A workshop on one small protein binder and its target, HicB

The target is a bacterial HicB family protein; proteins of this family are best known as the antitoxin half of toxin-antitoxin pairs. The binder is a minibinder of 76 residues. Every structure and every outcome below condenses how a structure prediction model sees the interface; nothing here is measured in a lab.

Target sequence: MAKRAKKYTATVERDEAGWWVATVHGIVGVHTQGRTLEQVRERVREALAAARPGAILGEVVIKPQDLGALLRKVQAARQRAKKQDAEAQKLLRLAARELKAKGVGRRDAGELLGVSFQRVQQLVDE
Starting binder sequence: MTEEELEKEKERLTSLQKRMWEGAKEGFRIEYREGSAPAEEMIEAYLERMKIIWPEVQGPLIPLLKKELEEIVEEE

Predicted complex (target, then binder):
């Protein structure tokens, strides 16, 4: 019988001396550090395994606290755009299918939706 | 190194590293309260884990961390 491995998340912050410092959430006292993001990701996995054998490292969130406000704005804007793009793709799929059901040809549907007629076909087929 | 020199080295830790230090102590306290092994064995095992989790703590800070874990046992 397969066992459910507990998944833990971590956050990574940069300190004033240039270390990337990781904190594992849900377990008191599991921290590590590294000089690069790659190193700290590796060490977080090792630290979690030492504290909770069998646990799985899930999402590792990099906090840009020391990288300046502009980088935080870029990250936040990119996340908002990603969510808005996912919603737009959902709506485009729905609209392409409705236009096909009403007998609108692919080229006309593409003009109405602002995408290529090849993209209309992809949207209908998904 | 003297205890004063070790305390000065601890004071040189960054703000996030000091959080790591205090987190290690609190993690030990929780395990000690929940465990039944002899305190000396629990401290030694925890120090070995810390050397893996936070390799840069090795060297002069290990004796100080050991002392602080022993103080936790006395408090409990």

In the modelled complex, the starting design lays its second helix along the target's strands. Near the start of that helix, binder T14 hydrogen-bonds to target D15, S15 bonds to target E16, and R19 forms a salt bridge with target E13. Binder L16 and M20 cover target V21, with M20 reaching on to target H31, T32 and Q33. Further along, E26 and I30 rest on target V28. The third helix and the loop after it meet a target helix: R49 lies on target A50, I53 on A47, P55 on R43, while E56 pairs its charge with R43 and also reaches W19 and Q33.

In each exercise, one or two mutations are made in the best design so far, called the parent. Guess before reading the result.

Mutant 1 carries E70K, a charge reversal on the last helix. In the parent, E70 has no steady contact with the target. What would you expect E70K to do to the strength of binding, if anything?

Result: Probably nothing, by the prediction, and the parent stays. K70 also has no steady contact with the target. A charge swapped this far from the interface plausibly has little to act on.

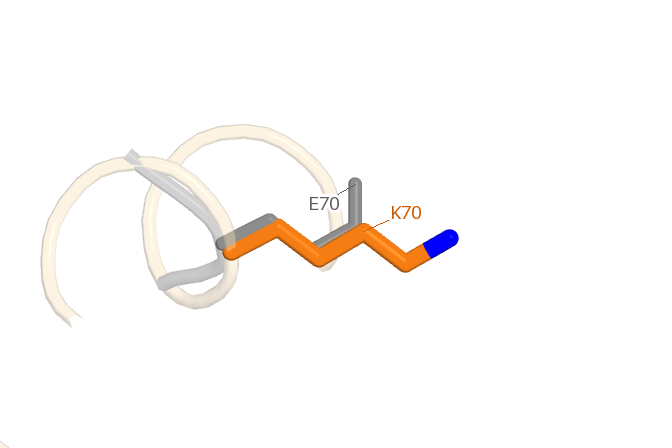
Close-up of E70K, old side chain gray and new one orange, with no target residue (blue elsewhere) close enough to be drawn. Only one of the repeated predictions is pictured each time, with dashes for its possible hydrogen bonds; the discussion ignores those that don't recur across predictions.

Mutant 2 carries S15Y, at the start of the second helix. S15 makes two hydrogen bonds to target E16, one from its backbone and one from its side chain. Which direction does binding move with S15Y?

Result: Nowhere; predicted binding stays flat, and the parent is kept. Y15 keeps the backbone bond to E16 but not the side-chain one. The backbone bond, which does not depend on the side chain's identity, may be the part that matters more here.

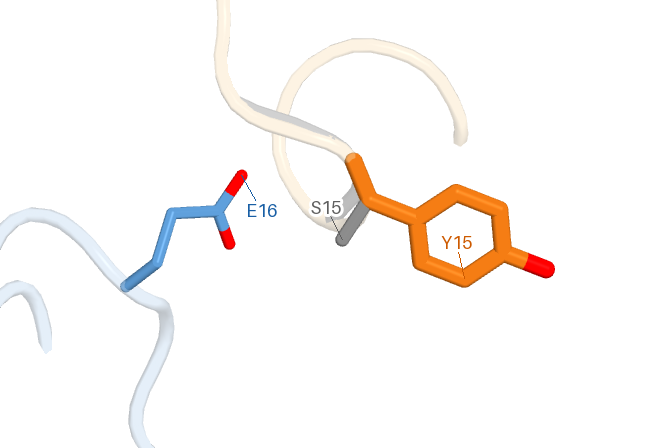
Close-up of S15Y beside target E16.

Mutant 3 carries T14I, in the loop just before the second helix. T14 hydrogen-bonds to target D15 and lies against D15 and E16. Does T14I bring about stronger binding than the parent's?

Result: No; predicted binding weakens by a large margin, and the parent stays. The model no longer places I14 dependably against the target. Isoleucine has no polar group in its side chain to bond with D15, and a greasy residue is a likely mismatch for two acids.

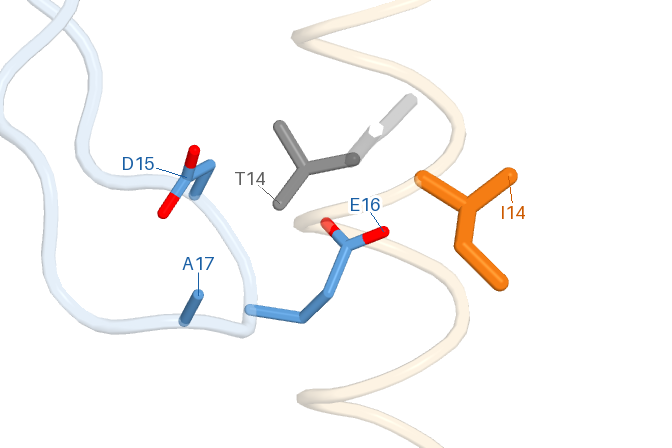
Close-up of T14I, the variant laid onto the earlier design's pose, with target D15, E16 and A17.

Mutant 4 carries I53Q, on the third helix. I53 lies against target A47, and its backbone hydrogen-bonds to target T32. Identify the impact of I53Q on the binding strength of this binder.

Result: Predicted binding strength increases, and I53Q is carried forward into a new parent. Q53 shows the same contacts as I53: packing on A47 and the backbone bond to T32. The listed contacts therefore don't explain the gain.

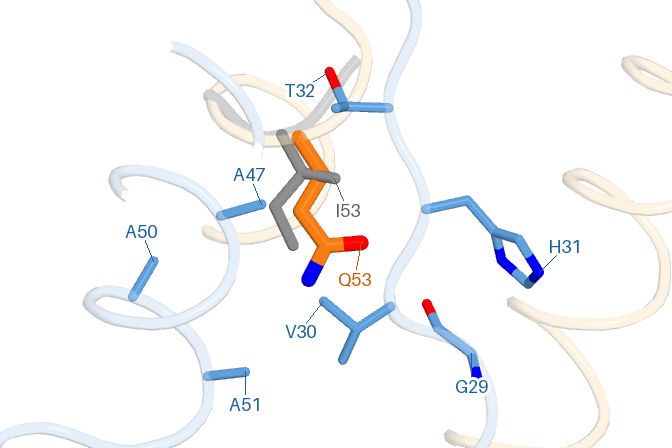
Close-up of I53Q with target G29, V30, H31, T32, A47, A50 and A51.

Mutant 5 carries E56Q, in the loop after the third helix. E56 lies against target W19 and Q33, hydrogen-bonds to Q33 and forms a salt bridge with target R43. What would you expect E56Q to do to the strength of binding, if anything?

Result: Probably weaken it, the prediction says, so the parent stays. Q56 keeps only its packing on W19. Glutamine is nearly the same size but uncharged, so the likely cost is the lost attraction to the positive R43.

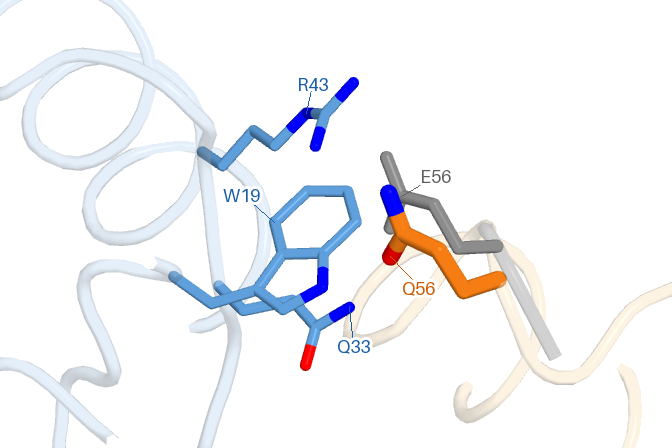
Close-up of E56Q with target W19, Q33 and R43.

Mutant 6 carries L16S, on the second helix. L16 packs against target E13, D15 and V21. Which direction does binding move with L16S?

Result: Nowhere; predicted binding is about level, and the parent is kept. S16 hydrogen-bonds to D15 and still touches D15 and V21. Elsewhere, Q53 gains a side-chain bond to the backbone of target G29, while T14 loses its packing on E16 and R19 its salt bridge with E13. Serine gives up greasy surface but can bond to an acid, so gains and losses may roughly cancel.

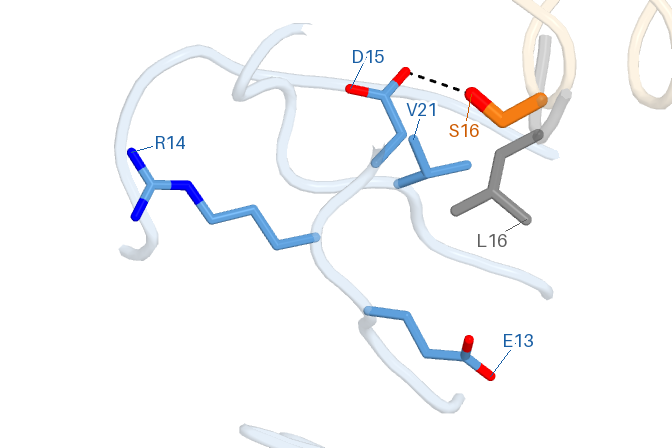
Close-up of L16S with target E13, R14, D15 and V21.

Mutant 7 carries two mutations, S15R and Q53Y. S15 makes its backbone and side-chain bonds to target E16; Q53 lies on target A47 and bonds through its backbone to T32. Does the pair bring about stronger binding than the parent's?

Result: Yes, stronger binding is predicted, and both mutations go into the new parent. R15 keeps only the backbone bond to E16. Y53 keeps its earlier contacts and adds packing on target V30. Elsewhere, M20 now packs on Q33 and I52 on E46. Tyrosine's broad ring may well suit V30 and A47, but the two mutations arrive together, so neither can claim the gain.

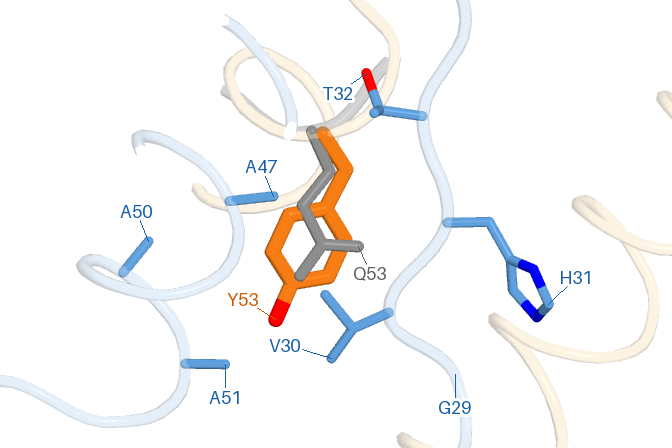
Close-up of Q53Y with target G29, V30, H31, T32, A47, A50 and A51.

Mutant 8 carries two mutations, G23I and E56K. G23, on the second helix, only lightly meets target V28, G29 and H31. E56 packs on target W19, bonds to Q33 and pairs with R43. Identify the impact of the pair on the binding strength of this binder.

Result: Predicted binding strength decreases, by a lot, and the parent stays. Neither new residue has a trustworthy position at the interface. Bulk at a close-fitting glycine and a positive charge facing R43 are both plausible faults; this mutant cannot separate them.

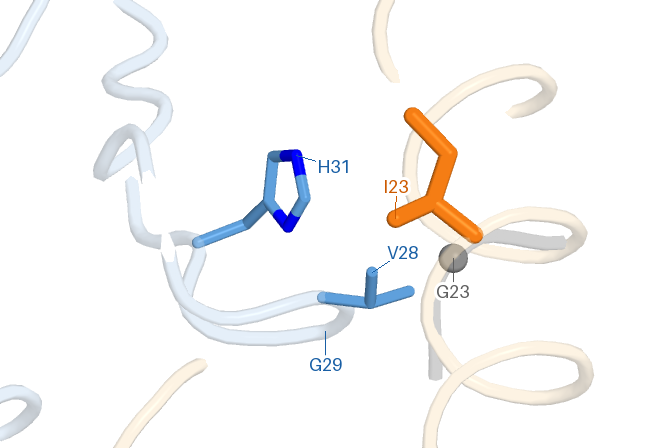
Close-up of G23I with target V28, G29 and H31.

Mutant 9 carries M20T, in the middle of the second helix. M20 packs on target V21, H31, T32 and Q33. What would you expect M20T to do to the strength of binding, if anything?

Result: Probably weaken it, and greatly, in the model's view; the parent stays. T20 reaches only H31, and a new bond from W54 to Q33 does not make up the difference. Threonine is shorter and more polar, so it likely leaves greasy surface uncovered.

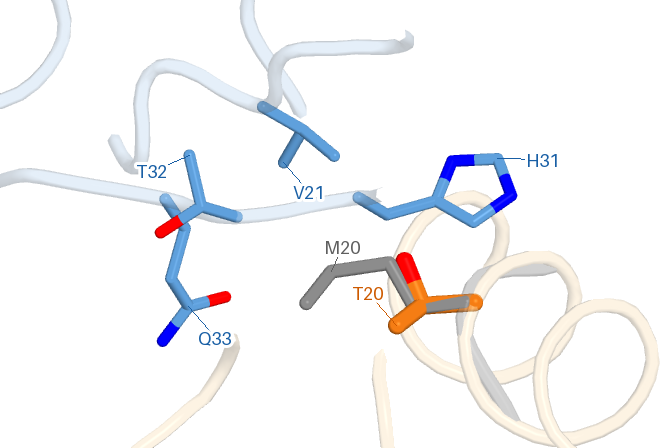
Close-up of M20T with target V21, H31, T32 and Q33.

Mutant 10 carries G27V, further along the second helix. G27 sits close to target V28 and G29 with only slight contact. Which direction does binding move with G27V?

Result: Downward, and far, by prediction; the parent is kept. The model finds no reliable placement for V27. Glycine has no side chain, so valine's added bulk probably has no room where the two proteins run close.

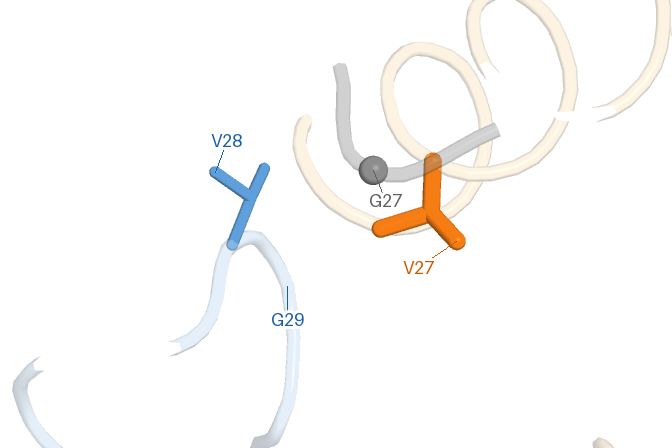
Close-up of G27V with target V28 and G29.

Mutant 11 carries L16R. L16 again packs on target E13, D15 and V21. Does L16R bring about stronger binding than the parent's?

Result: No; predicted binding weakens sharply, and the parent stays. R16 has no settled pose. The nearby acids might seem to invite a positive charge, so charge alone does not explain the loss; arginine's length, where leucine and the smaller serine are both accepted, is a likelier problem.

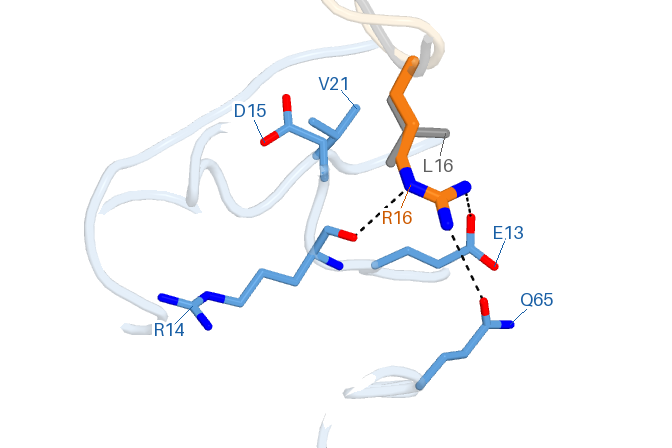
Close-up of L16R with target E13, R14, D15, V21 and Q65.

Mutant 12 carries Y46V, on the third helix. Y46 makes only slight contact with target G29. Identify the impact of Y46V on the binding strength of this binder.

Result: Predicted binding strength decreases, and the parent stays. V46 has no steady contact with the target, and elsewhere M20 loses its packing on Q33 and I52 its packing on A50. Valine is much smaller than tyrosine and has no ring, so it probably cannot fill the same space.

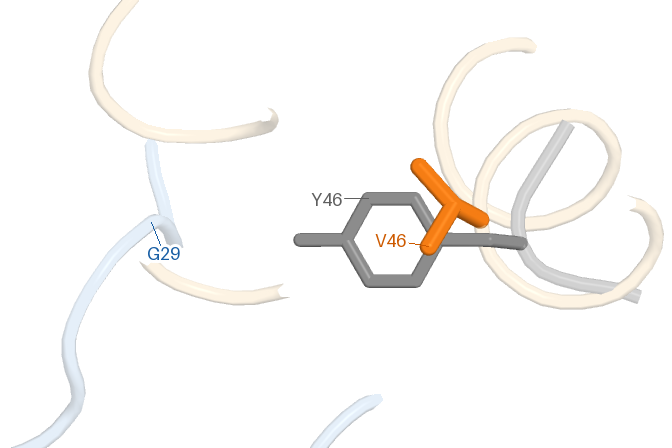
Close-up of Y46V with target G29.

Mutant 13 carries Q58M, in the loop after the third helix. Q58 has no steady contact with the target. What would you expect Q58M to do to the strength of binding, if anything?

Result: Probably strengthen it, according to the prediction, and Q58M is carried into the new parent. M58 doesn't touch the target steadily either. Its neighbors shift: the backbone of E56 now bonds to target Q33 and V57 packs on W19, while M20 and W54 lose their packing on Q33 and I52 its packing on A50. Any benefit must be indirect, and this mixed exchange doesn't settle its cause.

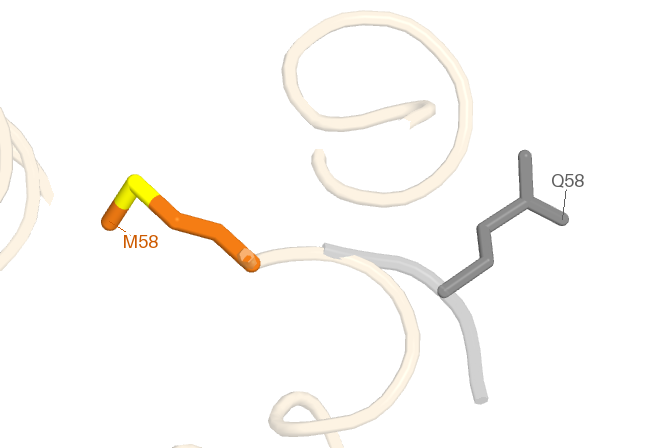
Close-up of Q58M, the old binder laid onto the new pose, with no target residue close enough to be drawn.

Mutant 14 carries Y46H. Y46 still meets target G29 only lightly. Which direction does binding move with Y46H?

Result: Downward, by a wide margin in the prediction; the parent is kept. H46 has no steady contact. T14 gains packing on target A17, but I52 loses E46, V57 loses W19, and E56 loses its backbone bond to Q33. Histidine is aromatic too, so a ring alone seems insufficient; tyrosine's larger size may be what counts.

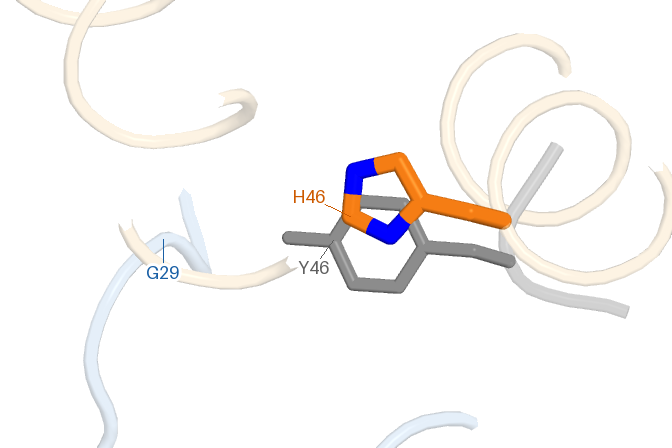
Close-up of Y46H with target G29.

Mutant 15 carries M20L. In the current parent, M20 packs on target V21, H31 and T32. Does M20L bring about stronger binding than the parent's?

Result: No; binding is predicted to weaken greatly, and the parent stays. L20 packs on V21 and H31 and gains a backbone bond to H31, but it loses T32. W54 gains packing on H31, and I52 loses E46. Leucine is greasy as well, so the likely difference is methionine's longer, more flexible chain.

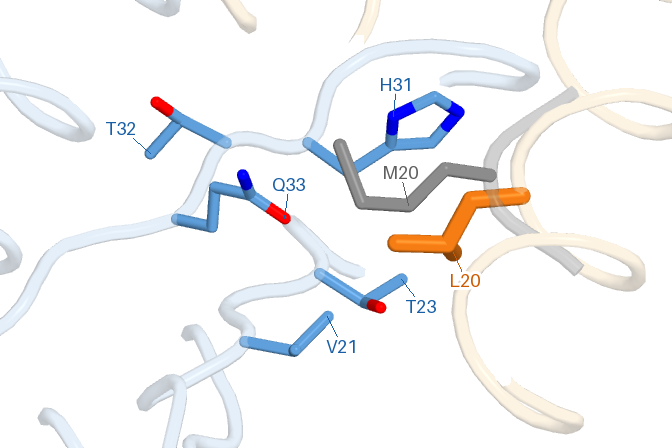
Close-up of M20L with target V21, T23, H31, T32 and Q33.

Mutant 16 carries P55G, in the loop after the third helix. P55 packs on target R43. Identify the impact of P55G on the binding strength of this binder.

Result: Predicted binding strength is essentially unaffected, and the parent stays. G55 only grazes R43. E56 loses its packing on W19, its backbone bond to Q33 and its salt bridge with R43, while the backbones of I52 and Y53 gain bonds to R43 and I52 packs on A50. The new contacts may offset the lost ones.

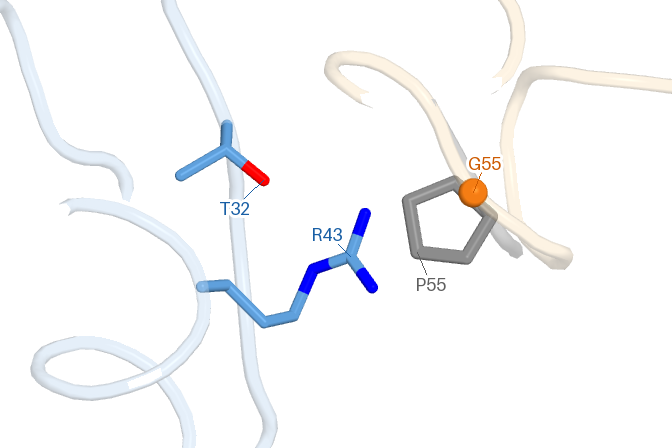
Close-up of P55G with target T32 and R43.

Mutant 17 carries E26Q, on the second helix. E26 packs on target V28. What would you expect E26Q to do to the strength of binding, if anything?

Result: Probably nothing, as the model sees it, and the parent stays. Q26 packs on V28 just as E26 does. The two side chains are close in size, and V28 is uncharged, so the lost charge likely has little to pair with.

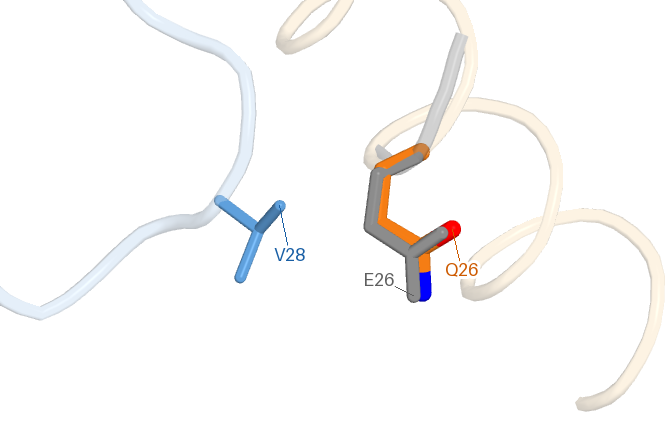
Close-up of E26Q with target V28.

The best design overall is therefore the parent that carries S15R, I53Y (reached by way of glutamine) and Q58M. It is predicted to bind far better than the starting design, with a confidently modelled interface.

Final binder sequence: MTEEELEKEKERLTRLQKRMWEGAKEGFRIEYREGSAPAEEMIEAYLERMKIYWPEVMGPLIPLLKKELEEIVEEE

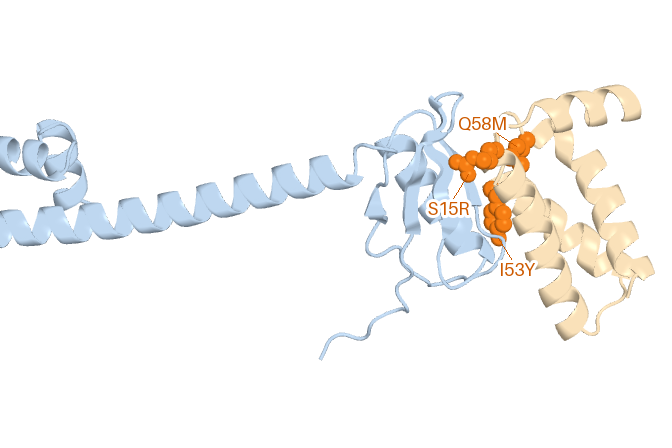
The whole final complex, target pale blue and binder pale orange, with the side chains that differ from the start as orange spheres.

What does this target want from a binder? The predictions favor a second helix that fits closely along the strands. At 14, keep threonine, which can bond to target D15; isoleucine fares far worse. At 16, leucine or serine serves, but arginine does not. At 20, keep methionine over target V21, H31 and T32, since both threonine and leucine cost a great deal. Keep glycine at 27, and treat 23 with the same care, though its only test came paired with E56K.

On the third helix, the predictions favor tyrosine at 46, despite its light contact; valine and histidine both lose. At 53, glutamine improves on isoleucine, and tyrosine does better still, though it arrives together with S15R. In the following loop, an acid at 56 suits target R43, and glutamine there is worse. Yet P55G loses that salt bridge at no net cost, so its value depends on what surrounds it. Methionine at 58 helps without touching the target.

Positions 15, 26, 55 and 70 look tolerant of the changes tried. Above all, avoid bulk where the helix runs close to the target, greasy side chains facing its acids, and short or polar replacements for M20.